Interviewer: The target is the tellurite resistance protein TerB from Flavobacteriales, possibly one domain of it: MEKTITNWSKKELQAYLFIYCMNADYDETKNEIEFVKSKIDDETFNRMHTEFEKDNDYISIQKIQSSLDKLGYTHKEIEQLFTEIKDLFLSDNKFDILERNLMMGLKKLLL

The starting antibody Fv, numbered sequentially along each chain, is: VH: QVQLVQSGAEVKKPGASVKVSCKAFGYRRGGIIIHWVRQAPGQGLEWVGWIWPALGDTNYAQKFQGRVTMTRDTSISTAYMELSRLRSDDTAVYYCARLLGSSSTLEIWGQGTMVTVSS VL: DIQMTQSPSSVSASVGDRVTIACRASESISNKLNWYQQRPGKAPQLLIYAASNLKSGVPSRFSGSGSGTDFTLTINSLQPEDFATYYCQQSNDNPLTFGGGTKLEIK

Predicted starting complex, target first:
Amino acid sequence: MEKTITNWSKKELQAYLFIYCMNADYDETKNEIEFVKSKIDDETFNRMHTEFEKDNDYISIQKIQSSLDKLGYTHKEIEQLFTEIKDLFLSDNKFDILERNLMMGLKKLLL
Amino acid sequence: QVQLVQSGAEVKKPGASVKVSCKAFGYRRGGIIIHWVRQAPGQGLEWVGWIWPALGDTNYAQKFQGRVTMTRDTSISTAYMELSRLRSDDTAVYYCARLLGSSSTLEIWGQGTMVTVSS
Amino acid sequence: DIQMTQSPSSVSASVGDRVTIACRASESISNKLNWYQQRPGKAPQLLIYAASNLKSGVPSRFSGSGSGTDFTLTINSLQPEDFATYYCQQSNDNPLTFGGGTKLEIK
Repeated sequence: MEKTITNWSKKELQAYLFIYCMNADYDETKNEIEFVKSKIDDETFNRMHTEFEKDNDYISIQKIQSSLDKLGYTHKEIEQLFTEIKDLFLSDNKFDILERNLMMGLKKLLL
Repeated sequence: QVQLVQSGAEVKKPGASVKVSCKAFGYRRGGIIIHWVRQAPGQGLEWVGWIWPALGDTNYAQKFQGRVTMTRDTSISTAYMELSRLRSDDTAVYYCARLLGSSSTLEIWGQGTMVTVSS
Repeated sequence: DIQMTQSPSSVSASVGDRVTIACRASESISNKLNWYQQRPGKAPQLLIYAASNLKSGVPSRFSGSGSGTDFTLTINSLQPEDFATYYCQQSNDNPLTFGGGTKLEIK
């Protein structure tokens, strides 16, 4: 089986992961976009958003996993990513059962 | 247009198993949580569980724990629900659906699959 | 499990009437309450999410209210197409649970 391989920087991975999470309910809000753009420059955000739009969910998860492995993320760094994902969801009061289930699933997969 | 299309009606005997499919069309991000809900003839809606196809993660209602298995084939954007040890009170229409939380997201139901369990 | 109780189980009404359907949760679900309409032989369709927000394309004669444990769906000036079964559904916690339904019949 062939695995998807990325050459992402840590910022590109962060951008992609945030874009994936904000699309969990198929609705990117202005507050969510502004939250991500406060941490990620516009060029990186736009490029990663374009890549995300070409990917299906399976490819997206493989790219995130592969990038975390390749970049050598520590357990503590991955936990920091989840803190920021929670802050993303809270930026527009979207932290409900869908987002809780998404975070539980991602933690199981990535930690 | 985003659409969920389910497999056709099934007739089964008690003790058998049934596997219902749910294929997503027109949807490039079709892996985030698919719910299964059933409705017995003349009855209300009953949640069976959900699957997150990209991860394979599942959550089942306690009533179905041990009898239901939800799987997926991400290469064809298809989720499956298998119910084993069928009995007559499992006769129902089985729906797959993308359901909302508190947001204005797209809510989509499949057309339903009638499963009839009779001897 | 969060139990959802709908009342009444059925109601007869005429075109032009105002109808109110109640839904009560066994514990607080904040505003995590959806309303669905189901016509005979069809899948349910979302009308209202988060207690009070109309789904796009739903006529303004539908409205929802409530929070916590007590919720209401109101249909003003009933139309012939509104005769269907209505379900509330909580999305606060797994398992997702539905009310028993309210069948709205023409008088």

Designer: Every structure and binding outcome here is computed, not measured.

Interviewer: Is VH L55I together with VL N94D deleterious to binding?

Designer: No, the pair is predicted to be advantageous and becomes the incumbent. In CDR-H2, VH Ile55 keeps leucine's contacts with target Ile61 and Gly105 and adds Leu109, suggesting a better hydrophobic fit. In CDR-L3, VL Asp94 still touches target Ile97 and hydrogen-bonds to Asn101. Neither change can be credited alone.

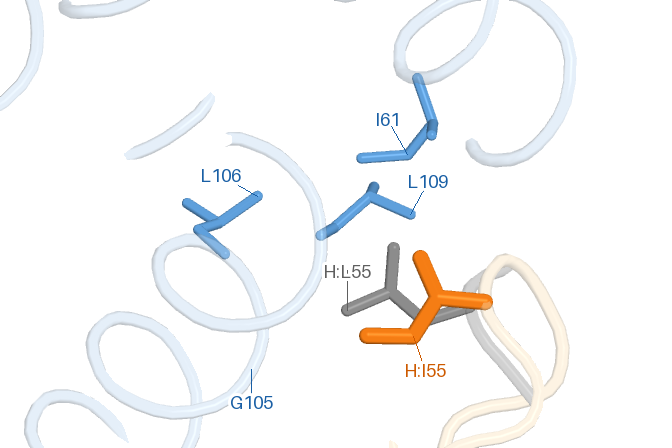
VH L55I, old side chain gray and new orange, with target Ile61, Gly105, Leu106 and Leu109 in blue. These views use one predicted model apiece and draw its polar contacts as dashes; the text counts only contacts that most of the models share.

Interviewer: Does VH G31N bind better or worse than the incumbent?

Designer: Far worse, by prediction. This CDR-H1 glycine only grazes target Asp57, and with asparagine the complex has no reliable pose, leaving the cause unclear.

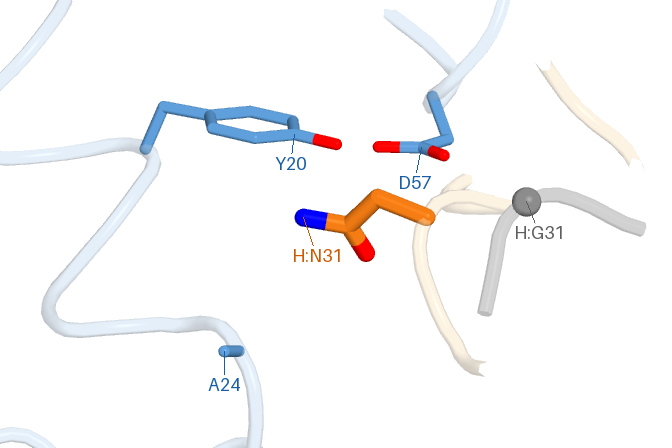
VH G31N laid onto the earlier pose, with target Tyr20, Ala24 and Asp57.

Interviewer: How's binding affected by VH T105P?

Designer: Positively, in the model, so proline stays. Neither residue at this CDR-H3 position steadily touches the target, but proline may stiffen the loop in a useful shape. VH Leu100 now meets target Tyr26, VH Gly101 bonds to target Asp25's backbone, and VL Lys32 forms a salt bridge with target Asp96. VH Arg98, Ser102 and Ser103 give up contacts.

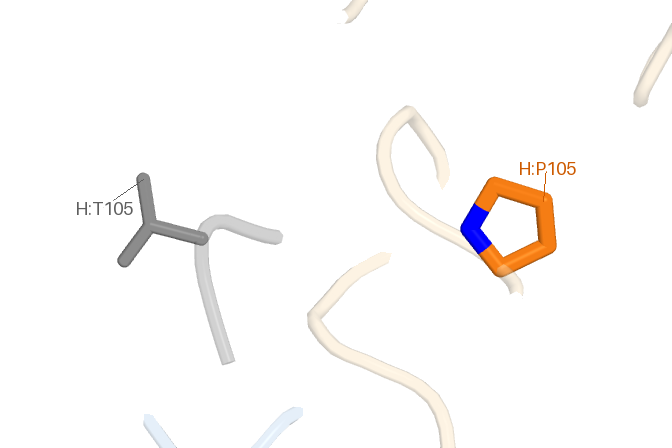
VH T105P, with the old binder laid onto the new pose and no target residue close enough to draw.

Interviewer: Is VH R29Y deleterious?

Designer: Yes, severely in the prediction. The CDR-H1 arginine lies against target Phe52, hydrogen-bonds to Ser60 and the Asp55 backbone, and pairs with target Asp57's charge. Tyrosine probably cannot replace that charged network, and no dependable pose emerges.

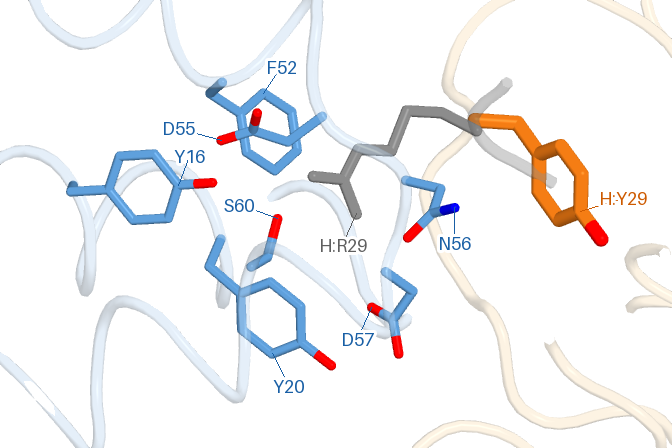
VH R29Y with target Phe52, Asp55, Asp57 and Ser60.

Interviewer: I'm deciding whether to order VH G30L. Better or worse?

Designer: Far worse; predicted binding drops sharply. The CDR-H1 glycine brushes target Tyr26, whereas leucine makes a backbone hydrogen bond to target Asp57. The pose shifts, separating VH Ile55 from target Gly105 and VH Leu100 from target Tyr26. Despite new contacts elsewhere, the loop may need glycine's flexibility.

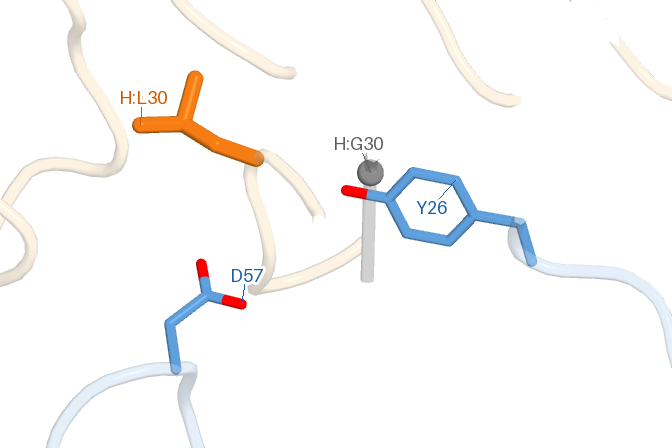
VH G30L with target Tyr26 and Asp57.

Interviewer: What does VH G31I do to binding?

Designer: It improves predicted binding and joins the incumbent. Glycine's backbone bond to target Tyr26 gives way to a glancing touch. VH Arg29 gains a backbone bond with target Asp57 and VH Ser104 meets target Asp25, while VH Leu100 and Gly101 lose contacts. The benefit looks indirect, and asparagine's failure here was probably not simply about size.

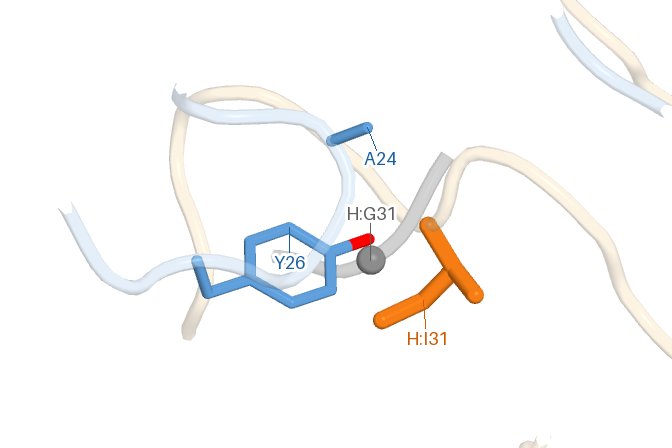
VH G31I with target Ala24 and Tyr26.

Interviewer: Does VH W52I harm binding?

Designer: Yes, the computed loss is large. This CDR-H2 tryptophan spans target Tyr20, Leu102, Gly105 and Leu106 and hydrogen-bonds to target Asp57. Isoleucine retains only Leu102, apparently too small to cover that helical surface.

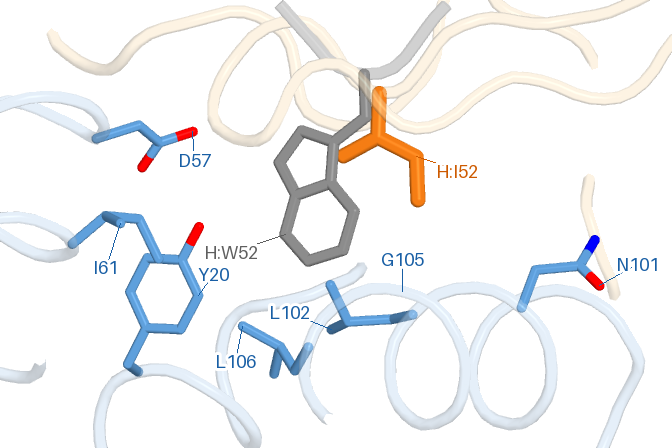
VH W52I with target Tyr20, Asp57, Leu102, Gly105 and Leu106.

Interviewer: Is VH I33S with VH G101V better or worse?

Designer: Much worse, as modelled. In CDR-H1, serine loses isoleucine's hydrophobic contact with target Leu98. In CDR-H3, valine touches target Ile97 and Leu98 but lacks glycine's backbone bond to Ile97. VH Arg29 and Trp52 also lose hydrogen bonds to target Asp57. Either change could be responsible.

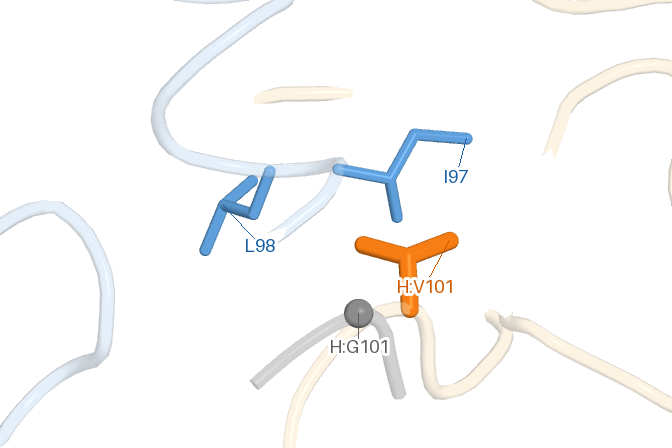
VH G101V with target Ile97 and Leu98.

Interviewer: How's binding affected by VH W52I plus VL N92H?

Designer: Negatively, by prediction. Isoleucine only skims target Asn101 and Leu102, forfeiting tryptophan's broad coverage. In CDR-L3, histidine keeps asparagine's backbone bond to target Arg100. The drop is milder than with VH W52I alone, which the contacts don't explain.

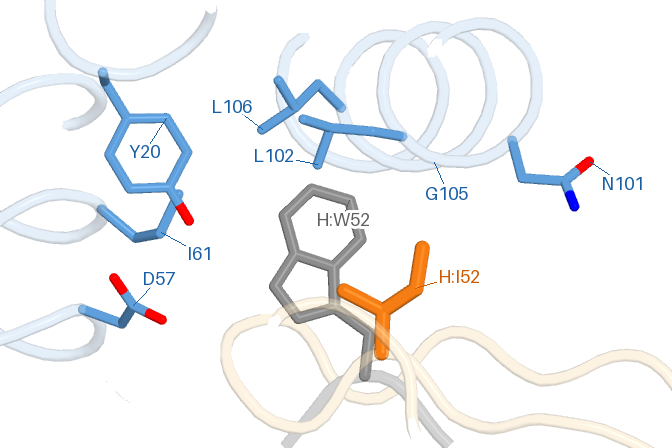
VH W52I with target Tyr20, Asn101, Leu102 and Leu106.

Interviewer: Is VH G101R deleterious?

Designer: Yes, predicted binding falls. Arginine loses the backbone bond to target Ile97 and merely grazes Asp25 and Leu98, while VH Ile32 leaves target Leu102. The long, charged side chain seems to offer little in return.

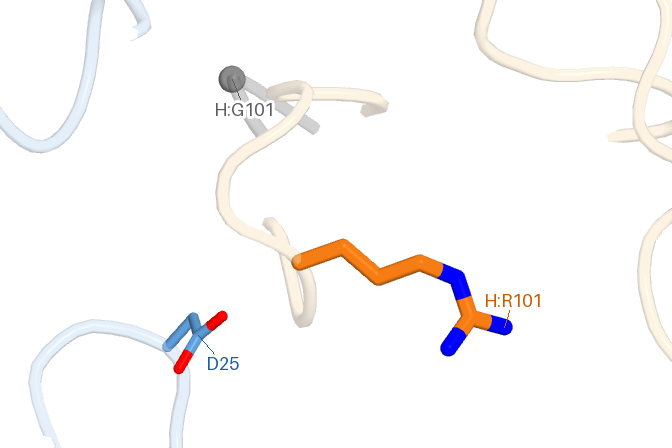
VH G101R with target Asp25, the old binder laid onto the new pose.

Interviewer: Would VH D57F with VH G101T bind better or worse?

Designer: Neither; it is predicted to be about the same, so the incumbent stays. In CDR-H2, phenylalanine trades a salt bridge with target Lys108 for packing against Gly105 and Lys108. Threonine loses the backbone bond to target Ile97 and brushes Leu98. The changes may each be neutral or may cancel.

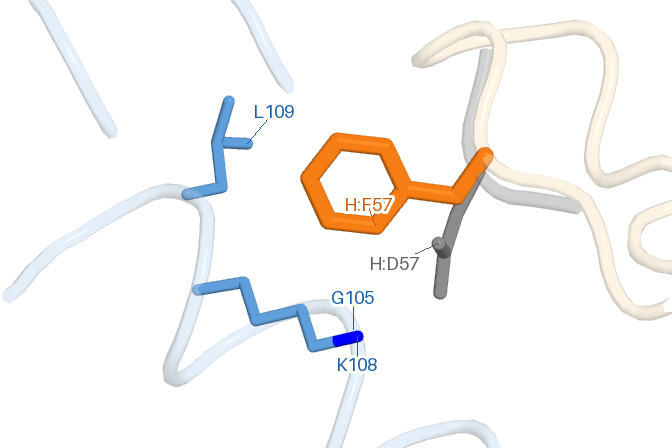
VH D57F with target Gly105, Lys108 and Leu109.

Interviewer: How does binding respond to VL D94W?

Designer: Negatively, in the model. Tryptophan keeps aspartate's contact with target Ile97 and hydrogen bond to Asn101, and adds packing against Asn101. However, CDR-H1 contacts rearrange: some form, but VH Tyr27 leaves target Tyr26 and VH Arg29 loses bonds to target Phe52 and Asp55. The bulk may disturb the fit from a distance.

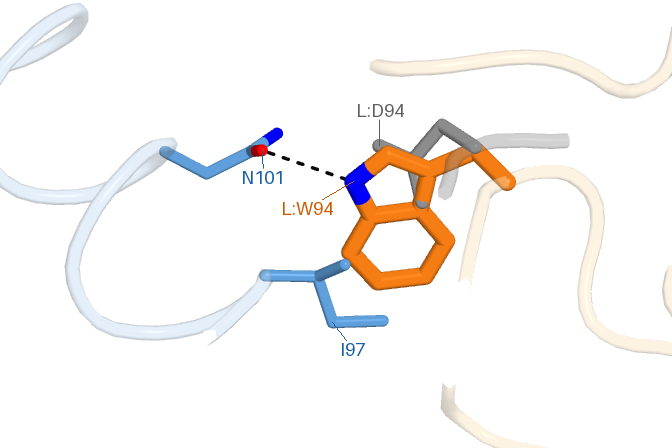
VL D94W with target Ile97 and Asn101.

Interviewer: Is VH A54L harmful?

Designer: Yes, it is predicted to be very harmful. This CDR-H2 alanine rests against target Asp57. Leucine may not fit there, though without a trustworthy pose that remains an inference.

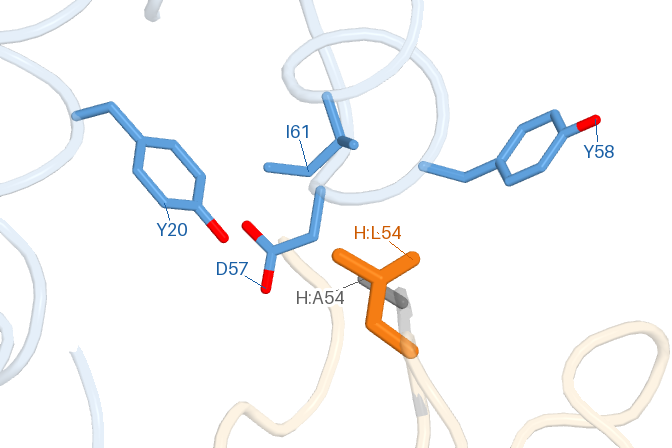
VH A54L with target Tyr20, Asp57, Tyr58 and Ile61.

Interviewer: If I order VL S91Y, should I expect better or worse binding?

Designer: Expect far worse. The CDR-L3 serine lightly touches target Ile97. Tyrosine lies against target Asp96, whose salt bridge with VL Lys32 disappears, and VH Ile32 loses target Leu102. The ring plausibly crowds out a useful charge pair.

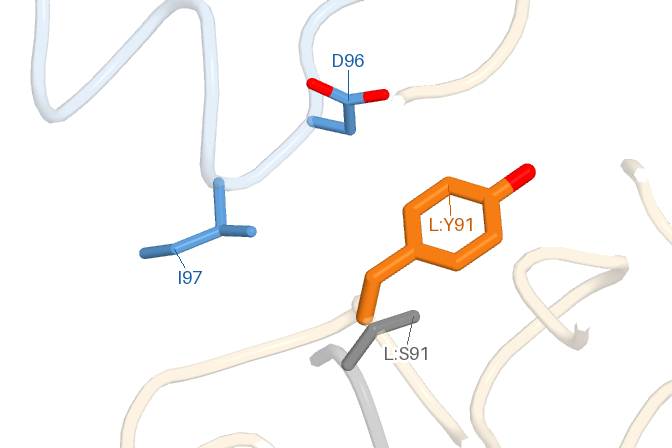
VL S91Y with target Asp96 and Ile97.

Interviewer: How's binding affected by VH W50S?

Designer: Very negatively, as computed. The CDR-H2 tryptophan leans on target Asn101, which serine seems too short to reach. VH Ile31 gains contacts, but VH Tyr27 and Gly30 both lose their hold on target Tyr26.

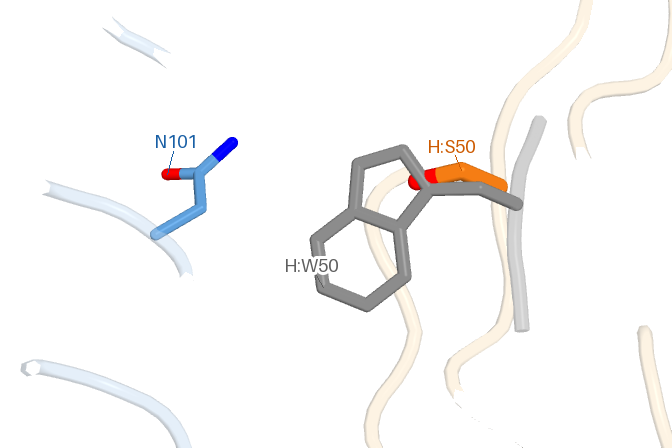
VH W50S with target Asn101.

Interviewer: Is VH W52Y deleterious?

Designer: Yes, predicted binding falls steeply. Tyrosine keeps target Leu102 and Gly105 and hydrogen-bonds to Tyr20, but loses Leu106 and the bond to target Asp57. The VL Lys32 salt bridge also goes. An aromatic ring alone appears insufficient here.

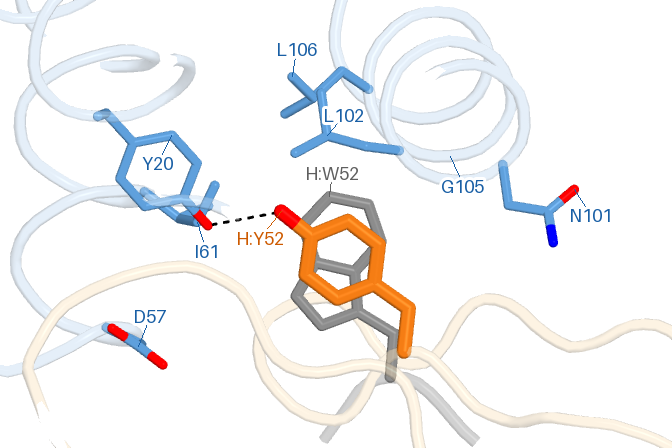
VH W52Y with target Tyr20, Asp57, Leu102, Gly105 and Leu106.

Interviewer: Does VH I31G with VL D94Y bind better or worse?

Designer: Far worse, by prediction. Glycine loses isoleucine's faint touch on target Tyr26, and tyrosine meets target Ile97 and Asn101 without aspartate's hydrogen bond. VH Tyr27, Arg29 and Ile32 also lose contacts. Earlier variants disfavor both glycine at VH 31 and a large ring at VL 94, so both changes may contribute.

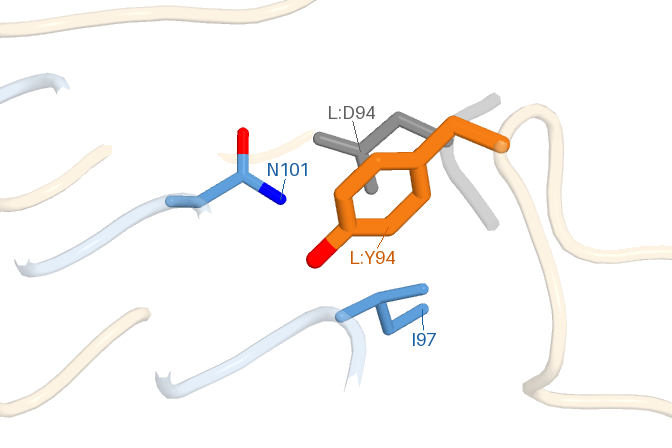
VL D94Y with target Ile97 and Asn101.

Interviewer: Which design comes out best?

Designer: The one carrying VH G31I, L55I and T105P with VL N94D. It has a confidently modelled interface and is predicted to bind far better than the start: VH: QVQLVQSGAEVKKPGASVKVSCKAFGYRRGIIIIHWVRQAPGQGLEWVGWIWPAIGDTNYAQKFQGRVTMTRDTSISTAYMELSRLRSDDTAVYYCARLLGSSSPLEIWGQGTMVTVSS VL: DIQMTQSPSSVSASVGDRVTIACRASESISNKLNWYQQRPGKAPQLLIYAASNLKSGVPSRFSGSGSGTDFTLTINSLQPEDFATYYCQQSNDDPLTFGGGTKLEIK

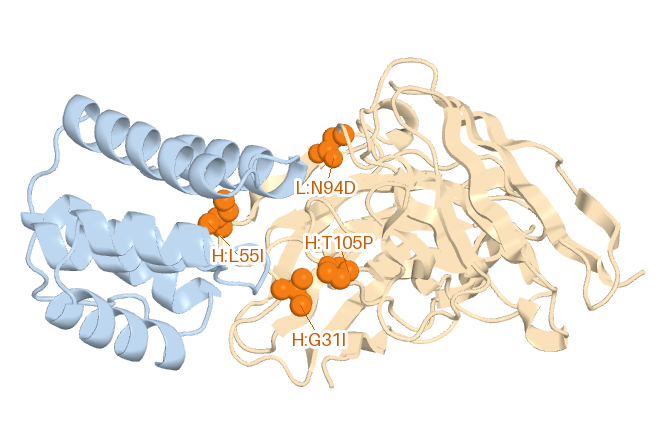
The final complex, target pale blue and binder pale orange, with side chains that differ from the start as orange spheres.

Interviewer: What does this target want from a binder?

Designer: The predictions favor hydrophobic coverage of its helices. Tryptophan at VH 52 spans target Tyr20, Leu102, Gly105 and Leu106, supported by VH Trp50 on target Asn101 and isoleucines at VH 32, 33 and 55.

Around that patch, they favor complementary charges: VH Arg29 with target Asp57, VL Lys32 with target Asp96, and VL Asp93 with target Arg100. VH Asp57 pairs with target Lys108, though it appears replaceable in one combination. Target Tyr26 takes packing from VH Tyr27, and target Asn101 a hydrogen bond with the compact VL Asp94.

They also favor isoleucine at VH 31 and proline at VH 105, probably for loop shape, and glycine at VH 101 for its backbone bond. They disfavor shrinking either tryptophan, replacing VH Arg29 with tyrosine, placing asparagine at VH 31 or arginine at VH 101, and adding bulk at VH 30, VH 54, VL 91 or VL 94.